# A minibinder at the surface of a transposase

The target was a transposase, possibly a single domain of it.

Target sequence: MDQDMVVLARVRLLSANRRVVRGAEGLWIYRLLTQVEPETYGSKLVYVLVETSASPLLRELPEQRAALLDEALEVARSLDTSNPYRAKMLARALAARRRQTTDDHPPQPQPQPRPSEERRQQTALVEEPDRHGVRDVVSG

Starting binder sequence: MKNEKERIKIFEKLIDILERIEEDEGGGEELKQELKKYYERLMNKPNQSHKDVLRDIIKMLEKMEEKSGNEEIKELIEEVKEIMKE

Co-folded model of the target and the binder:
Amino acid sequence: MDQDMVVLARVRLLSANRRVVRGAEGLWIYRLLTQVEPETYGSKLVYVLVETSASPLLRELPEQRAALLDEALEVARSLDTSNPYRAKMLARALAARRRQTTDDHPPQPQPQPRPSEERRQQTALVEEPDRHGVRDVVSG
Amino acid sequence: MKNEKERIKIFEKLIDILERIEEDEGGGEELKQELKKYYERLMNKPNQSHKDVLRDIIKMLEKMEEKSGNEEIKELIEEVKEIMKE
Repeated sequence: MDQDMVVLARVRLLSANRRVVRGAEGLWIYRLLTQVEPETYGSKLVYVLVETSASPLLRELPEQRAALLDEALEVARSLDTSNPYRAKMLARALAARRRQTTDDHPPQPQPQPRPSEERRQQTALVEEPDRHGVRDVVSG
Repeated sequence: MKNEKERIKIFEKLIDILERIEEDEGGGEELKQELKKYYERLMNKPNQSHKDVLRDIIKMLEKMEEKSGNEEIKELIEEVKEIMKE
């Protein structure tokens, strides 16, 4: 682990003045910071990995999409069970993987799913990582 | 390794100070951009001596203190100056 690169990631996060840094920069930052403080940054890493996997730039690159989603699942599963964002991020990554699998290998026709299987809420997916950036580390 | 640890600790303290400025007053964007520019230049200059790096850090901190009037930055300046005497 190069500590100068970790400091640089913190500096770039601080100067971005955003709750979630997205895209390649966000991936670079959160991959480094998750290695040293996984419970603080891991949920943001999952969020950005899943968002990036859905990028139109990767539409014709299923292997790259799958790699991003595999990483997202690994990170989400590694979060401690007491982490308040673990279940949400794991669900988000699983839903994205399910959508990718359907797009790449359409399943055989199925009976309509039962309503209880569709109850999972989506509203918080848009807002959660935006509100929980580096603040958890600072306030601890 | 001692030199790297000293530098890293100084920057970690500065990051903490800038986070407190943002929390307490909002803003500090000029200070954050100055820190970003300096650290990126530092990463691109492999031949600087540790003493030269500490002098550059003091110059950056003095500029930030002049713009902000922040007492924690002033104290950090004195801390880095003491390190240079060692």

All structures and binding effects described here were predicted by computation, and none was measured experimentally.

## The binder's second helix

Trial 1 combined p.Lys32Ala and p.Lys36Leu in the second helix, and predicted binding improved. Ala32 kept the lysine's contacts with target Leu14 and Ser15, while position 36 stayed against target Val11 and exchanged Ser15 for Arg12. Leucine plausibly suited valine better and removed a positive charge near arginine, although neither mutation was tested alone. This design became the baseline.

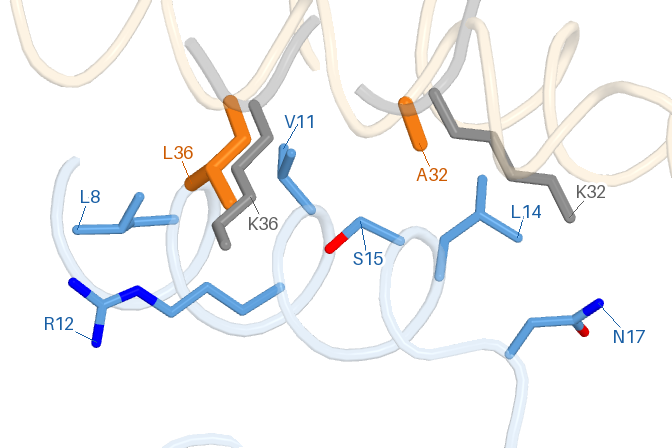
Mutations p.Lys32Ala and p.Lys36Leu near target Val11, Arg12, Leu14 and Ser15, with old side chains gray, new ones orange and target residues blue. Throughout, dashed lines are the polar contacts of just the one model drawn; a bond that most other predictions lack is treated as absent in the text.

In trial 2, p.Gln33Arg with p.Leu36His was predicted to be harmless, without benefit. Arg33 still lay against target Ser15, and His36 against Val11 and Arg12. Binder Tyr39 lost contact with target Leu8 and the Asp4 backbone, apparently at little net cost. The baseline was kept.

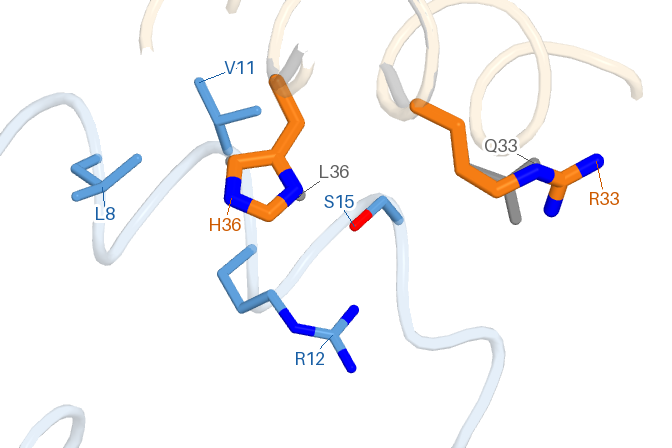
Mutations p.Gln33Arg and p.Leu36His near target Val11, Arg12 and Ser15, with the old binder superimposed on the new pose.

## The first helix and target Val7

Trial 3 introduced p.Arg7Gln and p.Ile15Lys into the first helix and was expected to reduce affinity sharply. The binder could no longer be placed reliably. Arg7 had formed a salt bridge with target Asp4, and Ile15 had rested on target Val7, Arg10 and Val11. Losing the bridge, or putting a positive charge among valines and an arginine, could each have been responsible. Both were discarded.

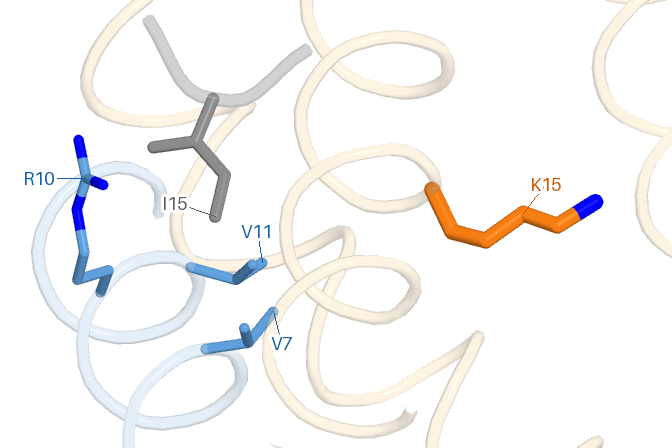
Mutation p.Ile15Lys beside target Val7, Arg10 and Val11, with the variant superimposed on the earlier pose.

With p.Ile8Tyr and p.Leu36Trp in trial 4, the modelled interface deteriorated. Tyr8 kept target Gln3 but traded Asp4 for Val6 and Val7, and Trp36 additionally reached target Leu8. Meanwhile, binder Ala32 left target Ser15, and Tyr39 lost its hydrogen bond to the Asp4 backbone. The bulky rings may have disturbed the fit, and neither was retained.

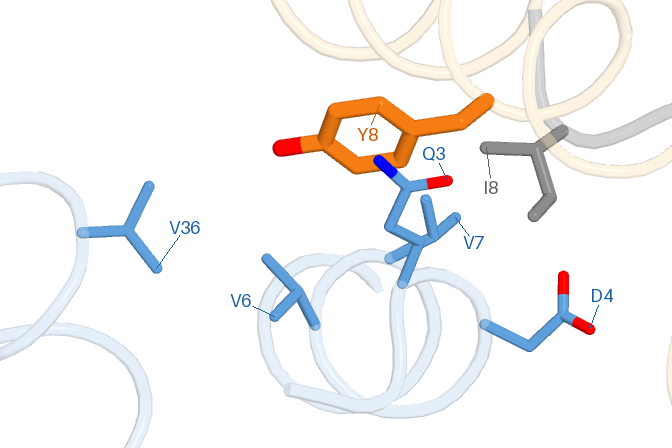
Mutation p.Ile8Tyr near target Gln3, Asp4, Val6 and Val7.

Trial 5 made p.Ile15Thr alone, which was predicted to be helpful. Threonine kept the contacts with target Arg10 and Val11 but gave up Val7. Binder Glu12 now met that valine and hydrogen-bonded to target Gln3. A smaller, still branched side chain may have let the helix settle more favorably. This became the baseline.

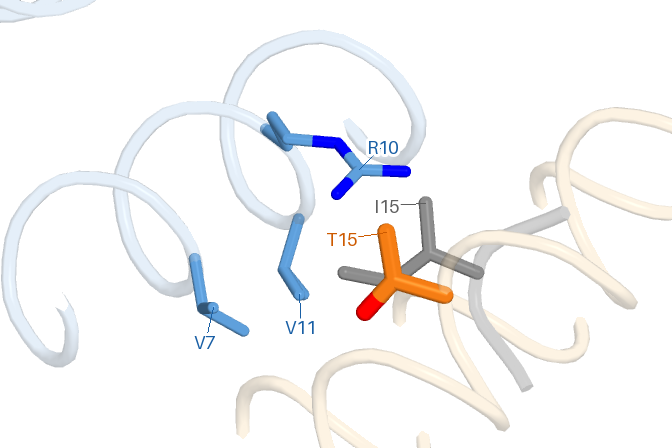
Mutation p.Ile15Thr beside target Val7, Arg10 and Val11.

## Around target Leu14 and Asn17

Predicted binding was essentially unchanged by p.Glu29Lys and p.Glu30Lys in trial 6. Position 29, in the second helix, moved from the target's loop residue Asn17 to Ser15 and hydrogen-bonded to the Ala16 backbone. Position 30 had no lasting target contact with either charge. The new contacts seemed merely to replace the old, and the baseline stood.

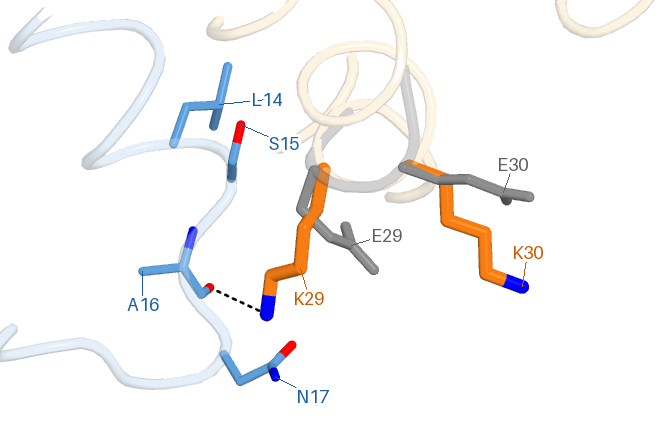
Mutations p.Glu29Lys and p.Glu30Lys, shown with target Ser15, Ala16 and Asn17.

Trial 7 paired p.Glu19Phe with p.Gln33Arg and was expected to enhance affinity. In the first helix, Phe19 replaced a salt bridge to target Arg10 with a ring lying against Arg10 and Leu14; aromatic rings suit both arginine and leucine. Arg33 preserved the glutamine's contacts with target Ser15, and the backbones of binder residues 32 and 33 gained hydrogen bonds to that serine. The credit could not be divided, and both mutations entered the baseline.

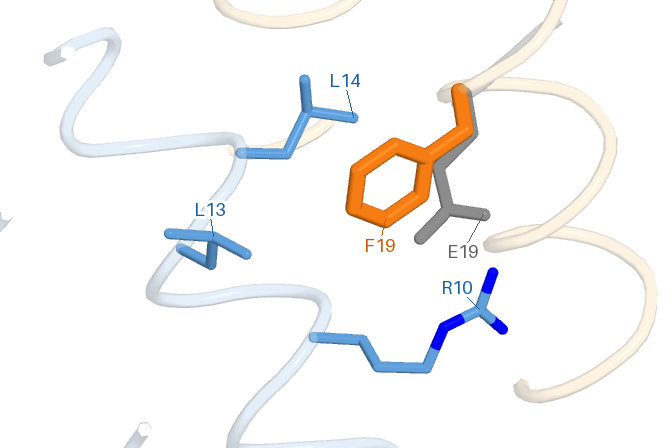
Mutation p.Glu19Phe near target Arg10, Leu13 and Leu14.

In trial 8, p.Glu12Asp and p.Glu29Gln greatly reduced predicted binding. The shorter Asp12 lost target Gln3 and Val7, and its negative charge sat near target Asp4. Gln29 stayed against target Asn17 and added a hydrogen bond. Charge repulsion was a plausible cause, though unproven in this pair. Neither was kept.

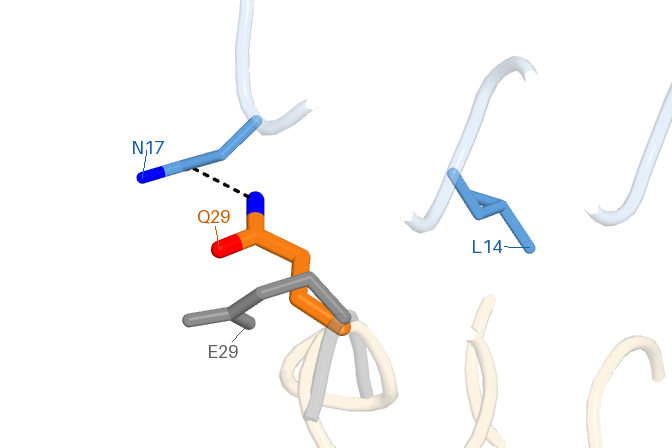
Mutation p.Glu29Gln near target Leu14 and Asn17.

## Target Arg10 and Asp4

The mutation in trial 9, p.Asp16Gln, was predicted to be harmful. Asp16, in the first helix, had formed a salt bridge with target Arg10, whereas glutamine found no steady partner. The backbone hydrogen bonds from binder residues 32 and 33 to target Ser15 also disappeared. Engaging Arg10 probably helped seat the binder, and Asp16 stayed.

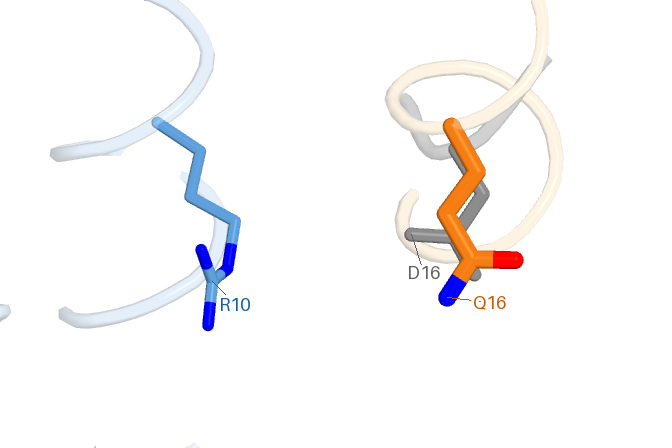
Mutation p.Asp16Gln, shown with target Arg10.

Trial 10 tested p.Tyr39Leu in the second helix, and the modelled interface deteriorated. Tyrosine had covered target Val7 and Leu8 while hydrogen-bonding to the side chain and backbone of Asp4. Leucine, shorter and without a hydroxyl, only grazed target Leu8 and Val11. The links from binder Arg7 to target Asp4 and from Glu12 to Gln3 also vanished, suggesting that tyrosine anchored this end. It remained in the baseline.

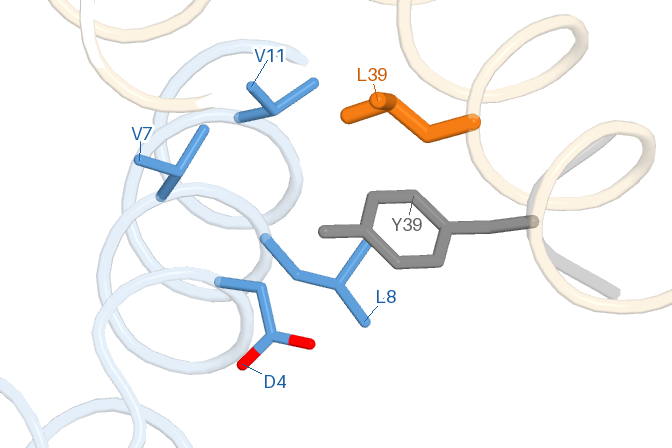
Mutation p.Tyr39Leu near target Asp4, Val7, Leu8 and Val11.

Trial 11 combined p.Glu22Met and p.Tyr39Gln, which were predicted to be severely harmful. No dependable binding arrangement emerged. Glu22, in the first helix, had touched target Leu14. Glutamine at 39 could offer hydrogen bonds but no ring to cover target Val7 and Leu8, although methionine may have shared the blame. The pair was dropped.

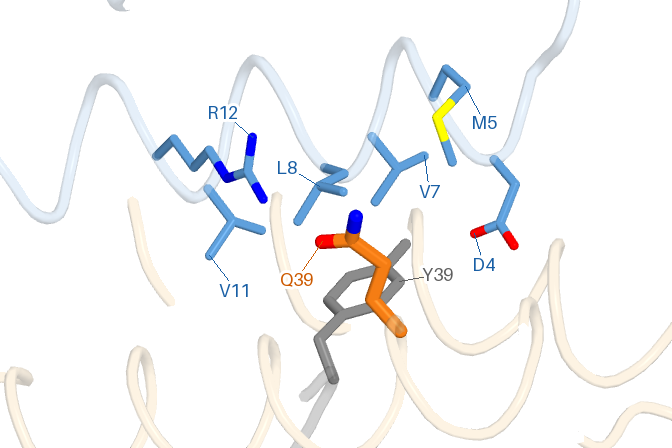
Mutation p.Tyr39Gln near target Asp4, Val7 and Leu8, with the variant superimposed on the earlier pose.

## The edge by the target loop

In trial 12, p.Glu29Leu was expected to reduce affinity drastically. Glu29 had lain against target Asn17, and with leucine the binder's position became uncertain. This edge may prefer a polar residue, since lysine had been tolerated in an earlier pair, but the lost contact hardly explained so large an effect. Glu29 stayed.

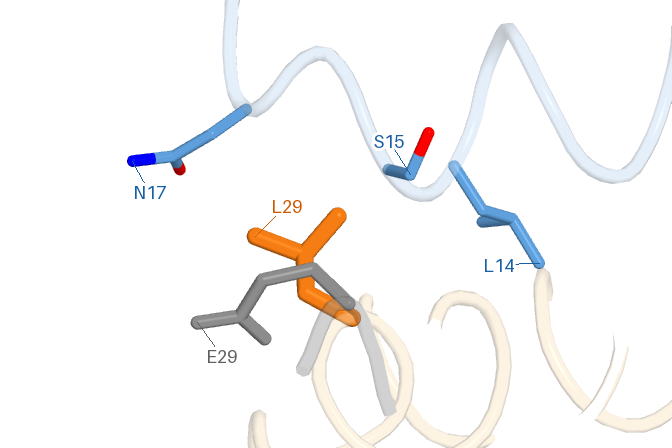
Mutation p.Glu29Leu near target Leu14, Ser15 and Asn17.

Predicted binding fell steeply with p.Leu18Phe and p.Arg33Phe in trial 13. Leu18, in the first helix, had only brushed target Leu14, while Arg33 had hydrogen-bonded with target Ser15. The variant lacked a trustworthy pose, so crowding at 18 and lost polarity at 33 remained conjectures. The baseline was retained.

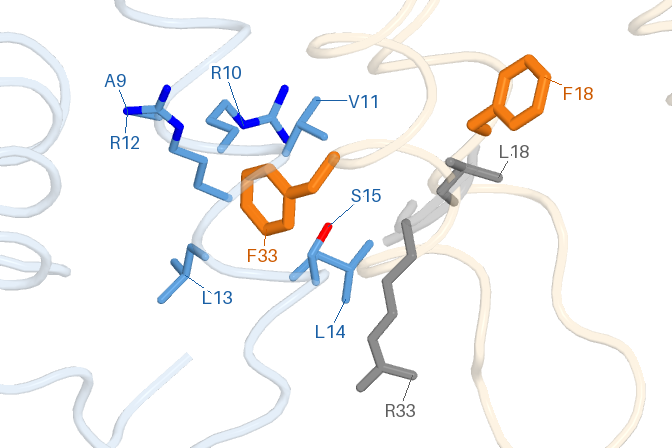
Mutations p.Leu18Phe and p.Arg33Phe near target Val11, Leu14 and Ser15, with the variant superimposed on the earlier pose.

## The flanks of the target helix

Trial 14 introduced p.Glu12Ser, and predicted binding was about unchanged. Serine gave up the hydrogen bond to target Gln3 and made only faint contact with Val7 and Arg10. That bond therefore seemed dispensable, so its loss alone was unlikely to explain trial 8. The baseline kept Glu12.

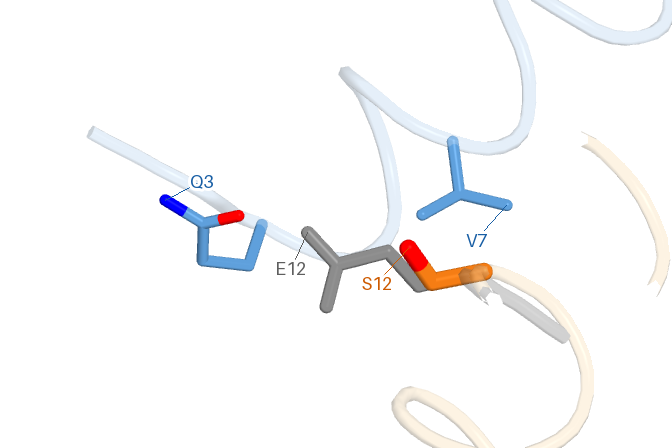
Mutation p.Glu12Ser, shown with target Gln3 and Val7.

With p.Glu22Asp and p.Gly28Phe in trial 15, the modelled interface deteriorated badly. Glu22 had rested against target Leu14, which Gly28 in the second helix had just reached. The variant could not be positioned with confidence. Aspartate may have been too short, or phenylalanine too large for a glycine's space. Neither was carried forward.

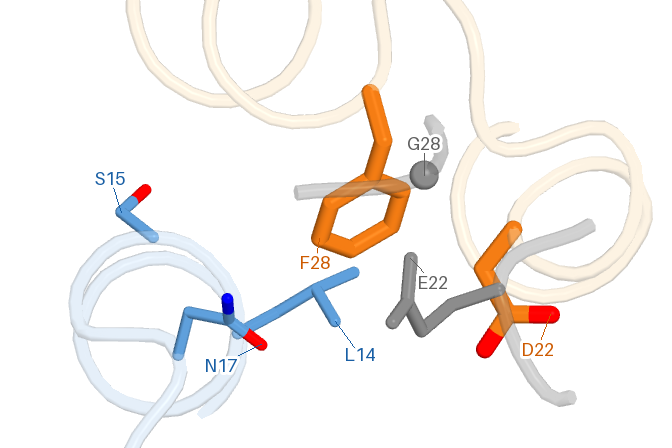
Mutations p.Glu22Asp and p.Gly28Phe near target Leu14, Ser15 and Asn17, with the variant superimposed on the earlier pose.

Trial 16 made p.Asp16Asn, which was predicted to be harmless. A hydrogen bond to target Arg10 replaced the salt bridge. Set beside the longer glutamine, this suggested that a short polar group meeting the arginine mattered more than charge. With no gain, the baseline stood.

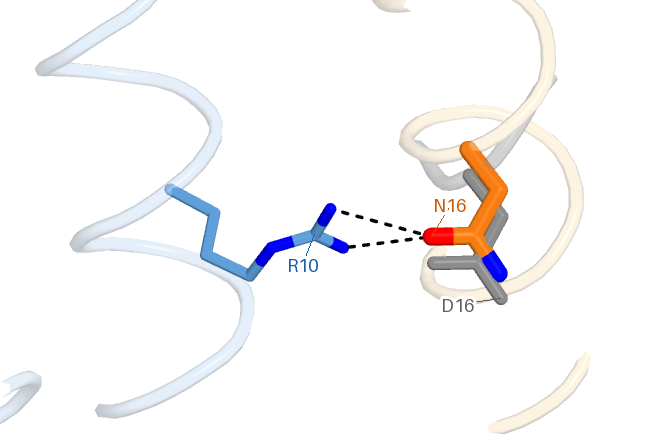
Mutation p.Asp16Asn beside target Arg10.

In trial 17, p.Glu12Asn and p.Leu36Phe strongly reduced predicted binding. Asn12 left target Gln3 and Val7 to hydrogen-bond with Arg10, and Phe36 added target Leu8 to its contacts. Binder residues 32 and 33 lost their backbone hydrogen bonds to target Ser15. As with tryptophan, a large ring at 36 may have shifted the second helix, but its effect was not isolated. Both were discarded.

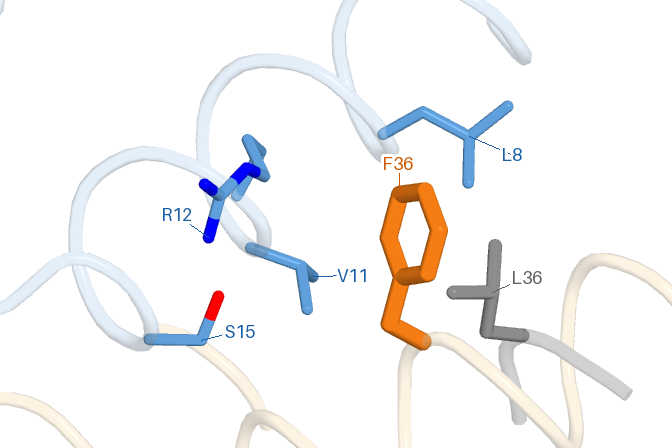
Mutation p.Leu36Phe near target Leu8, Val11, Arg12 and Ser15.

## The interface as a whole

The best design came from trial 7 and carried p.Ile15Thr, p.Glu19Phe, p.Lys32Ala, p.Gln33Arg and p.Lys36Leu. Its predicted binding was greatly improved over the starting design, with a confidently modelled interface.

Final binder sequence: MKNEKERIKIFEKLTDILFRIEEDEGGGEELARELLKYYERLMNKPNQSHKDVLRDIIKMLEKMEEKSGNEEIKELIEEVKEIMKE

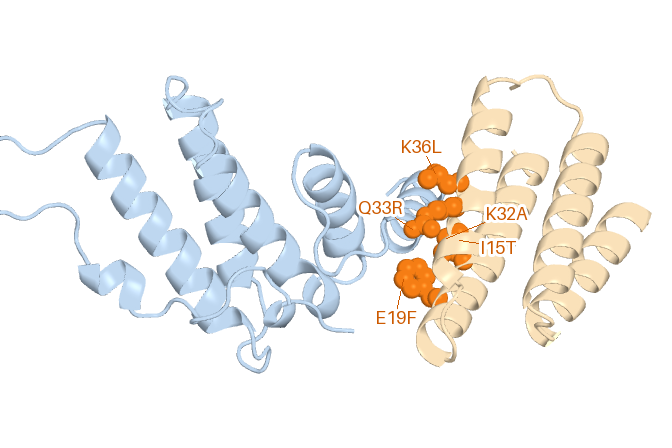
The final complex, with the target pale blue, the binder pale orange and side chains changed from the start as orange spheres.

The predictions favored a binder that covered the target helix's Val7, Leu8, Val11 and Leu14 while pairing with its polar residues. Tyr39 supplied a ring and hydrogen bonding at the target Asp4 end, alongside Arg7's salt bridge. Target Arg10 was best served by a small threonine at binder position 15 and a short aspartate or asparagine at 16. Phe19, Ala32, Arg33 and Leu36, each introduced in a pair, supported an aromatic ring at 19, a small residue at 32, a polar one at 33 and moderate bulk at 36.

The predictions disfavored leucine at binder positions 29 and 39, and glutamine at 16. Less certainly, because they came from paired mutations, they argued against lysine at 15, aspartate or asparagine at 12, replacing Arg7 or Glu22, and large aromatic residues at 8, 18, 28, 33 and 36.